Q: The target is a hemerythrin domain-containing protein from an unclassified Streptomyces.

Target sequence: MLPTVLRCEALGECVERIRPDLLIPTEGRRRVCPPVRTLGSRGRERARLWSSHEASRVAVTLRRLAVVGGGGSAMSDPGGSEVCHYCGCREISLIEDFIAEHESATDLAGGAVRALKRGDIAAAQGLLRDMTTVLRAHWRGEENGLFAVMRQDDEYTGYIDDLEREHRDLDRFLDTADLIDRDDRQRFLDTVDELHRHIAKEEDGLSPASLTALGGDDWDRAKAAWCEAHPDVRTP

Starting minibinder: MKELFKILLELLDILIEIYKKYNPEGAEKFEKYRKKLKKIAEEAPDDPNSKEYKKEFKFSFEKLKKFLKLLFRMYKRNSR

Here is the predicted structure of the unmutated complex.
Amino acid sequence: MLPTVLRCEALGECVERIRPDLLIPTEGRRRVCPPVRTLGSRGRERARLWSSHEASRVAVTLRRLAVVGGGGSAMSDPGGSEVCHYCGCREISLIEDFIAEHESATDLAGGAVRALKRGDIAAAQGLLRDMTTVLRAHWRGEENGLFAVMRQDDEYTGYIDDLEREHRDLDRFLDTADLIDRDDRQRFLDTVDELHRHIAKEEDGLSPASLTALGGDDWDRAKAAWCEAHPDVRTP
Amino acid sequence: MKELFKILLELLDILIEIYKKYNPEGAEKFEKYRKKLKKIAEEAPDDPNSKEYKKEFKFSFEKLKKFLKLLFRMYKRNSR
């Protein structure tokens, strides 16, 4: 009998990781002190996501899940049985893997742009090569996995085709670009803007749709493809 | 389990409402999933120890937690 373990785990993770009123930037712990908002209306309003009504409704609903689930008591299964093997439960973390790769690629692109602005072409070329390595592994993980399973739904086939075409356009630029060439430096700046728009399509459109469209075995297949595309990355 | 799924459906409705503000066309794609979750909520037993429904609940809840995280990223991107 494990009803409290299921409820406690799910709600605990929600409280700690997705409390919107606490998602003021947590990188750089130095920011916690200076950006401490007053407890006045400004501080409260900035901590509220979307509108105060929407944030309150989410918080109330999450608390109701805790109450119906029998409180916040954490129950673990100490036996040798498999604890949680729902493939979809663990494999949906794949979205975080793609987000981390998006952030890595855009960080490298930003670094290359800054190197170009200071005239350091050699640094920019090195960062472009690093960016290319990250993006190609990222695209393989997407195209052989998440995109392949989403494409099976006719509603998404055209959307996936457009995203893959954008991958090929970006890859063609990366394969031919030489930042010693002034025209290629300008094309690179345009390409960075295209990359940001491309990533927004994936994070704001495709990723939410995949959560509603895919079952657990689909997520297993998508994660396996990601692992094949990242063979030298030790997963935690 | 029935009450847990009803509350989860309420959460989904709230998240879809928020998502519509940022991607109105994309929100319609949630209709199939919403119908699935509603049917589960209608069919679910009151018994909190139904192993099949506990498994489905955990999977559905993980989906909604990721959806909430994605909504927050959309908010940050559009609120700077």
């Amino acid at each position: 009998m494990l009803p409290t373990v299921l409820r406690c785990e799910a709600l605990g993770e929600c409280v700690e990781r997705i409390r919107p009123d606490l998602l003021i930037p947590t990188e750089g712990r130095r920011r916690v002190c200076p950006p401490v908002r007053t407890l006045g209306s400004r501080g409260r309003e900035r901590a509220r996501l979307w509108s105060s009504h929407e944030a309150s409704r989410v918080a109330v609903t999450l608390r109701r899940l805790a109450v119906v689930g029998g409180g916040g008591s954490a129950m673990s299964d100490p036996g040798g049985s498999e604890v949680c093997h729902y493939c979809g439960c663990r494999e949906i973390s794949l979205i975080e893997d793609f987000i981390a790769e998006h952030e890595s690629a855009t960080d490298l692109a930003g670094g290359a742009v800054r190197a170009l602005k200071r005239g350091d072409i050699a640094a920019a070329q090195g960062l472009l090569r690093d960016m290319t390595t990250v993006l190609r592994a990222h695209w393989r993980g997407e195209e052989n996995g998440l995109f392949a399973v989403m494409r099976q739904d006719d509603e998404y086939t055209g959307y996936i085709d457009d995203l893959e075409r954008e991958h090929r356009d970006l890859d063609r630029f990366l394969d031919t670009a030489d930042l010693i060439d002034r025209d290629d430096r300008q094309r690179f700046l345009d390409t960075v803007d295209e990359l940001h728009r491309h990533i927004a399509k994936e994070e704001d459109g495709l990723s939410p749709a995949s959560l509603t469209a895919l079952g657990g075995d689909d997520w297993d297949r998508a994660k396996a493809a990601w692992c094949e595309a990242h063979p030298d990355v030790r997963t935690p | 389990m029935k009450e847990l799924f009803k509350i989860l459906l309420e959460l989904l409705d709230i998240l879809i409402e928020i998502y519509k503000k940022y991607n109105p066309e994309g929100a319609e794609k949630f209709e199939k999933y919403r119908k699935k979750l509603k049917k589960i909520a209608e069919e679910a037993p009151d018994d909190p120890n139904s192993k099949e429904y506990k498994k489905e609940f955990k999977f559905s809840f993980e989906k909604l937690k990721k959806f909430l995280k994605l909504l927050f990223r959309m908010y940050k991107r559009n609120s700077r």

A: Every structure and every change in binding here is a prediction, not a measurement.

Q: Do F59->T and L68->F, both in helix 3, make this binder stickier to the target?

A: No, it is predicted to be less sticky. Binder F59 rests against a patch including target C89, I92 and W219, while the smaller threonine finds no lasting partner. F68 keeps leucine's contacts with target W50 and V58 but trades I18 for T212, and the binder shifts. Lost hydrophobic packing and added bulk could each be responsible.

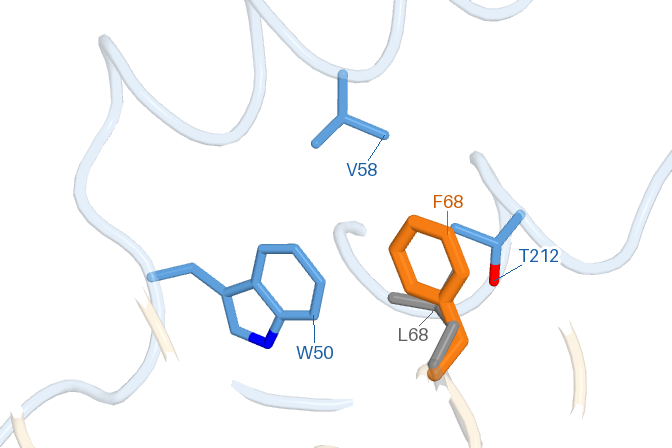
L68->F near target W50, V58 and T212, with the old binder overlaid on the new pose (old side chain gray, new orange, target blue). In every panel, a dashed line is a polar contact in that particular model; the text counts only contacts that most of the models share.

Q: Would N23->Y make the binder better?

A: Probably not; it looks far worse. This loop asparagine lightly brushes target D204 and G205. Tyrosine holds no stable contact, and the binder sits differently, suggesting that the loop cannot accommodate a large ring in its original position.

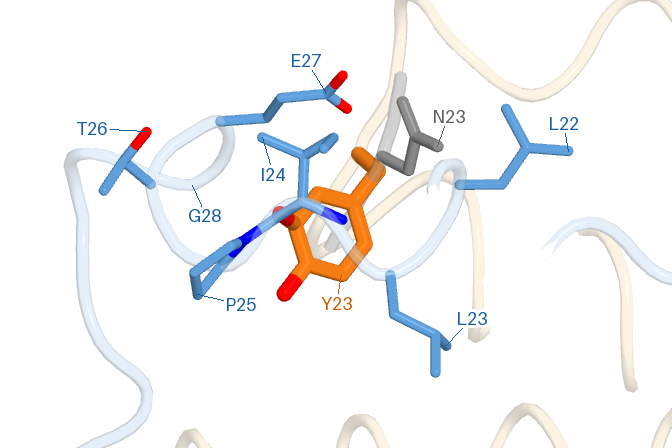
N23->Y with target residues L22 through G28, the old binder overlaid on the new pose.

Q: Is R77->K a neutral change as far as binding goes?

A: No, it is predicted to be very detrimental. R77, in helix 3, forms salt bridges with target E203 and D204. With lysine, the binder cannot be placed reliably. The charge is unchanged, so arginine's reach and its broad, hydrogen-bonding tip may be what matter.

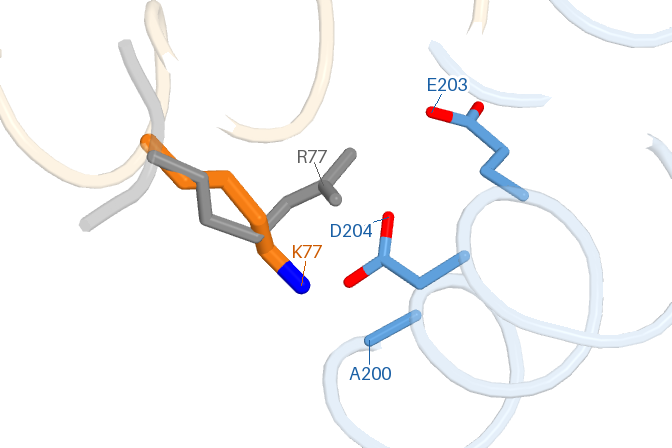
R77->K overlaid on the earlier pose, beside target A200, E203 and D204.

Q: Does K54->F make the binder stickier?

A: No, its predicted binding is far weaker. K54, in helix 3, has no consistent partner on the target, and the phenylalanine candidate has no trustworthy placement. The contacts do not explain this loss.

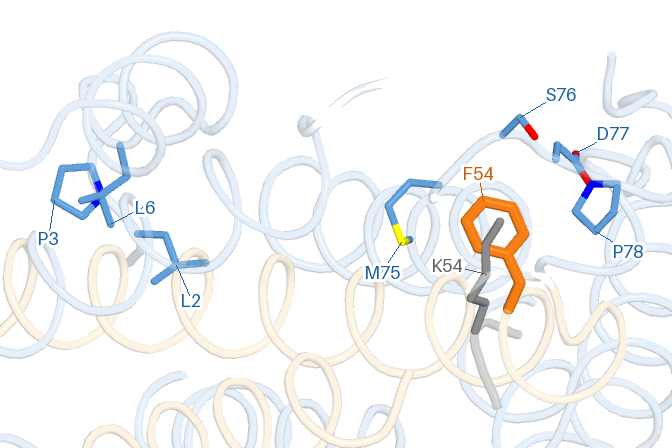
K54->F with target residues including L2, P3, L6 and M75.

Q: Would I14->A together with K54->Q improve the binder?

A: Probably, yes, and this candidate replaces the starting design as the current lead. In helix 1, alanine lies against target R57 as isoleucine does, while Q54 grazes target A74 and M75. Elsewhere, binder L11 gains target V58 and binder K69 gains target I99, though some packing against target V68 and G216 goes. A smaller residue may let helix 1 settle differently, but neither mutation can be credited alone.

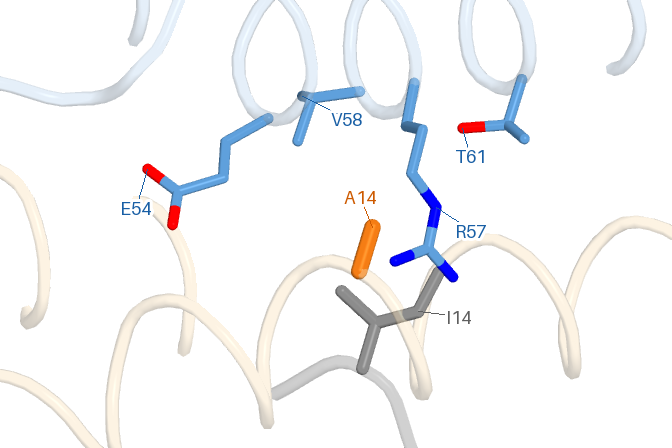
I14->A among target E54, R57, V58 and T61.

Q: Is Y75->D neutral for binding?

A: No, it is predicted to be beneficial, and it joins the current lead. Tyrosine, late in helix 3, leans on target R48 and L49. Aspartate packs against R48 and W50, forms a salt bridge with R48 and hydrogen-bonds to the L49 backbone. A short acidic side chain seems well matched to this positively charged target loop.

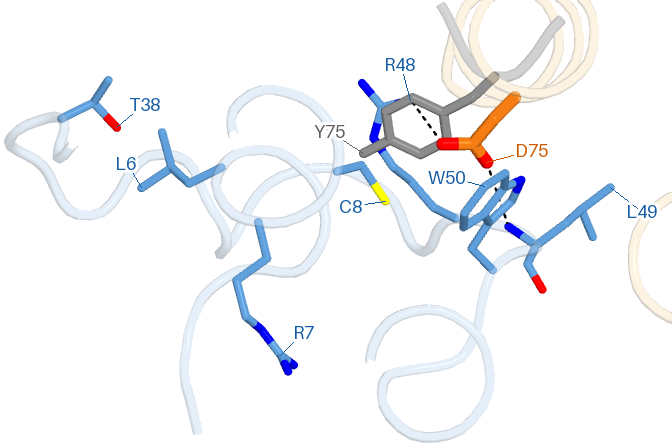
Y75->D with target residues including R48, L49 and W50.

Q: Do F72->Q and D75->Q make it stickier?

A: No, it is modelled as about equally sticky. In helix 3, F72 lies against target C8, L11 and W50, whereas Q72 only skims L22, L23 and W50. Q75 gives up the salt bridge to target R48 but touches L49 and hydrogen-bonds to W50, which may compensate. Neither mutation is kept.

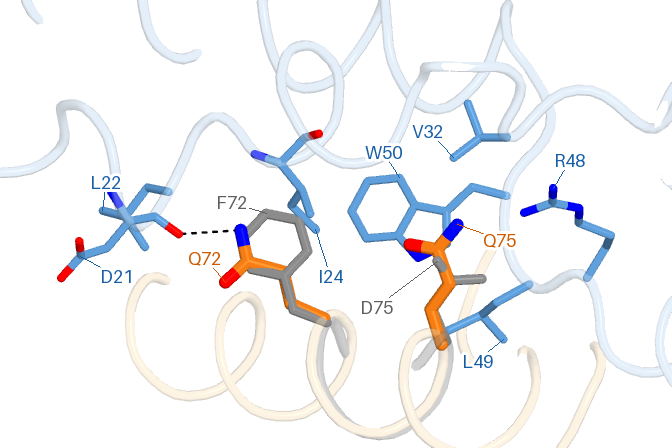
F72->Q and D75->Q near target L22, R48, L49 and W50, the old binder overlaid on the new pose.

Q: Would F67->I make the binder better?

A: Probably not; it looks worse. From helix 3, phenylalanine spans target P208 and L211, while isoleucine reaches only L211. Both are hydrophobic, so the ring's length and flat shape probably suit this surface better.

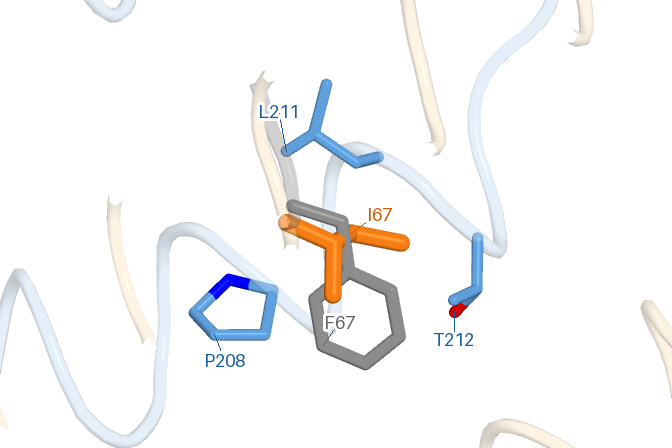
F67->I beside target P208, L211 and T212.

Q: Is the pair L68->F and R73->M a neutral change?

A: No, it is computed to be strongly detrimental. R73, in helix 3, lies along target I99 and forms salt bridges with E103 and E203; uncharged methionine hardly meets those acids. F68 exchanges target V15 for L23, the binder moves, and its L70 loses target I95 and E203. Losing the charge is a plausible cause, but both candidates carrying F68 shift and fare worse, so the ring may contribute.

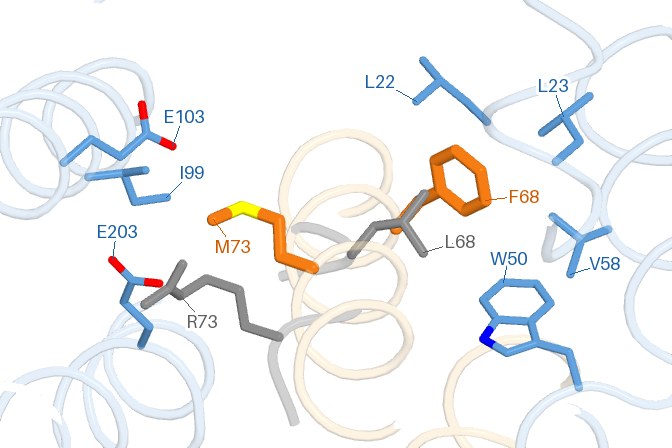
L68->F and R73->M with target residues including W50, V58, E103 and E203.

Q: Do F72->L and R80->Q make the binder stickier?

A: No, predicted binding is about the same. L72 keeps target W50 but lets go of C8 and L11. At the binder's tail, R80 has only a glancing contact with target R46, and glutamine has none that persists. These contacts appear to count for little, and the current lead stays.

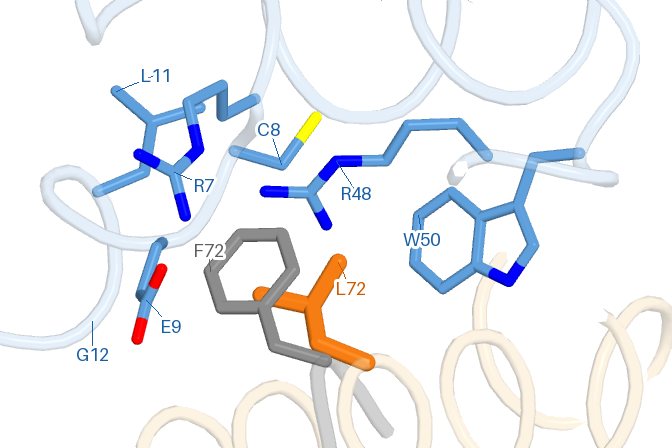
F72->L with target residues including C8, L11 and W50.

Q: Would F72->Q alone make it better?

A: Probably not; it looks unchanged and is not kept. The ring's packing on target C8, L11 and W50 gives way to faint contacts with L22, I24 and W50, so position 72 seems tolerant. Since the candidate that also carries D75->Q fares similarly, the salt bridge to target R48 appears replaceable too.

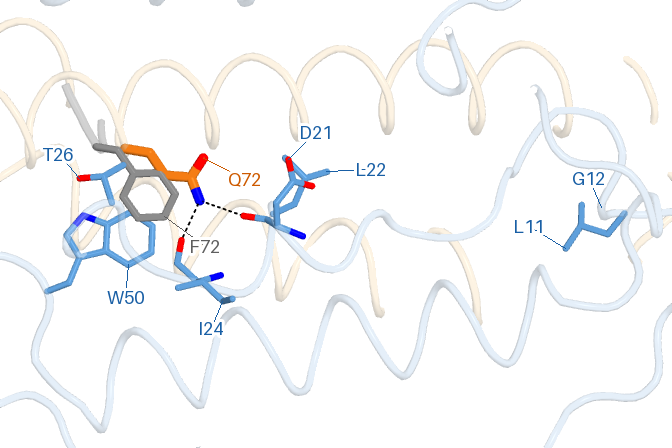
F72->Q with target residues including L11, L22, I24 and W50.

Q: Is P48->K neutral as far as binding goes?

A: Yes, it is predicted to be neutral. This loop proline makes no sustained contact, while lysine hydrogen-bonds to the backbone of target V68. Such a bond may gain little over bonding to water. The current lead keeps its proline.

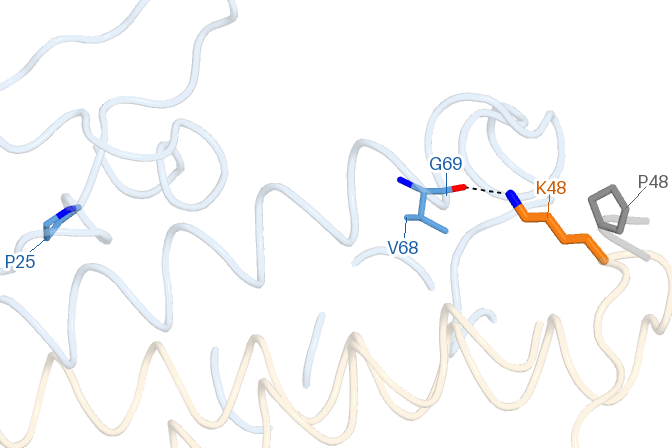
P48->K near target P25, V68 and G69.

Q: Do F59->M and K66->R make the binder stickier?

A: No, it is expected to be less sticky. M59 touches only target G88, abandoning phenylalanine's contacts with C89, I92 and W219. Further along helix 3, R66 preserves lysine's packing on target I92 and L211 and its salt bridge to E96. That points toward the missing ring, in line with the F59->T candidate, though neither isolates it.

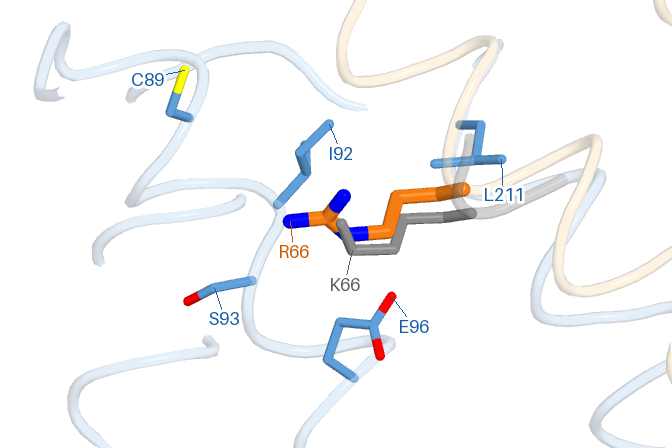
K66->R among target C89, I92, S93, E96 and L211.

Q: Would L70->K with K76->M be an improvement?

A: Probably not; it looks far worse, and no dependable bound arrangement emerges. Both sit in helix 3, where L70 nestles against target I95, E203, S207 and P208, and K76 has no regular partner. Burying a charge in leucine's place is a likely problem, although K76->M cannot be excluded.

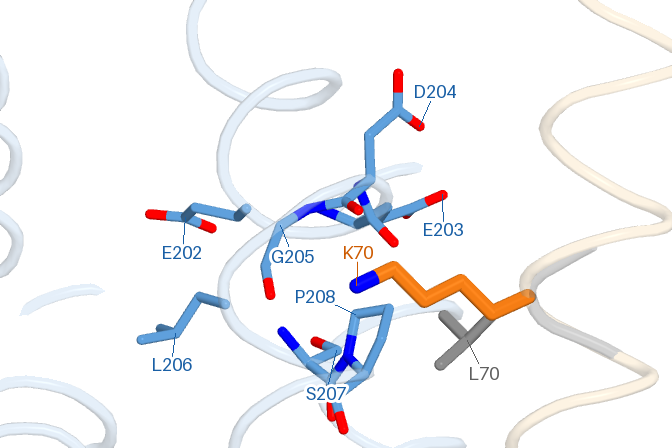
L70->K overlaid on the earlier pose, with target residues E202 through P208.

Q: Is combining I7->T and K63->E neutral?

A: No, the predicted harm is large. In helix 1, I7 contacts target T61, R64, L65 and V68; threonine hydrogen-bonds to R64 but loses T61 and V68. In helix 3, K63 lies against target L211 and hydrogen-bonds to its backbone, a bond glutamate cannot donate. E63 disengages and the binder is displaced. Either mutation could be to blame.

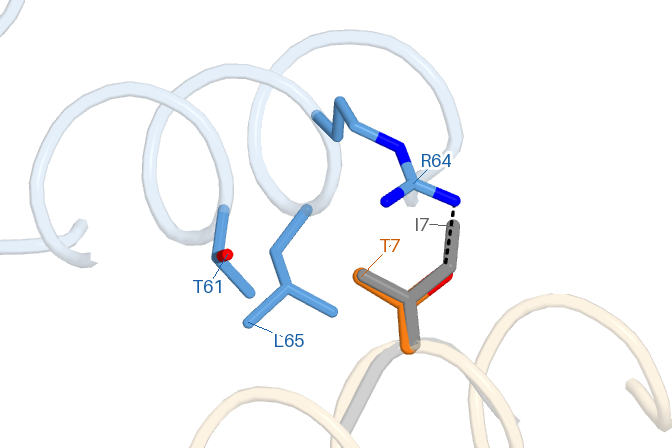
I7->T beside target T61, R64 and L65, the old binder overlaid on the new pose.

Q: Which design is best overall?

A: The one carrying I14->A, K54->Q and Y75->D. It is predicted to be far better than the start, with a confidently modelled interface.

Final sequence: MKELFKILLELLDALIEIYKKYNPEGAEKFEKYRKKLKKIAEEAPDDPNSKEYQKEFKFSFEKLKKFLKLLFRMDKRNSR

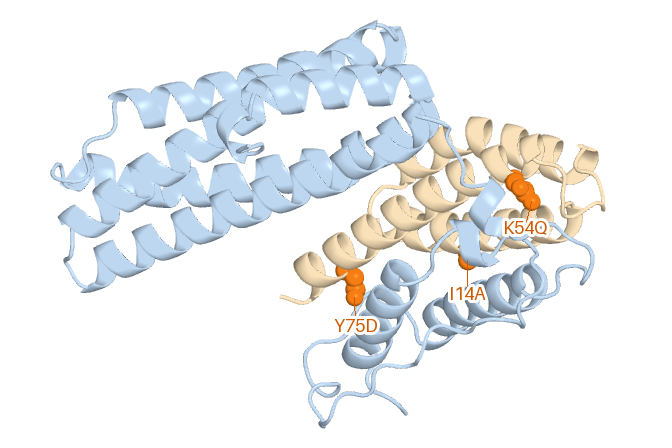
The final complex, target pale blue and binder pale orange, with A14, Q54 and D75 as orange spheres.

Q: What does this target want from a binder?

A: The predictions favor an interface carried mainly by helix 3. Its hydrophobic face has aromatic rings at 59, against target C89, I92 and W219, and at 67, against target P208 and L211, with leucines at 68 and 70. Its positive side chains meet the target's acids: K66 and K69 pair with E96, R73 with E103 and E203, and R77 with E203 and D204. Binder K63 bonds to the target backbone, and aspartate or glutamine at 75 suits the target loop from R48 to W50. Helix 1 adds packing through I7, and alanine at 14 is favored together with glutamine at 54.

Single mutations argue against large rings at binder positions 23 and 54, isoleucine at 67 and lysine at 77. Paired mutations warn, less certainly, against removing the ring at 59, enlarging 68, making 7 polar, charging 70, or losing the positive charge at 63 or 73. The substitutions at 48, 72 and 80 make little predicted difference.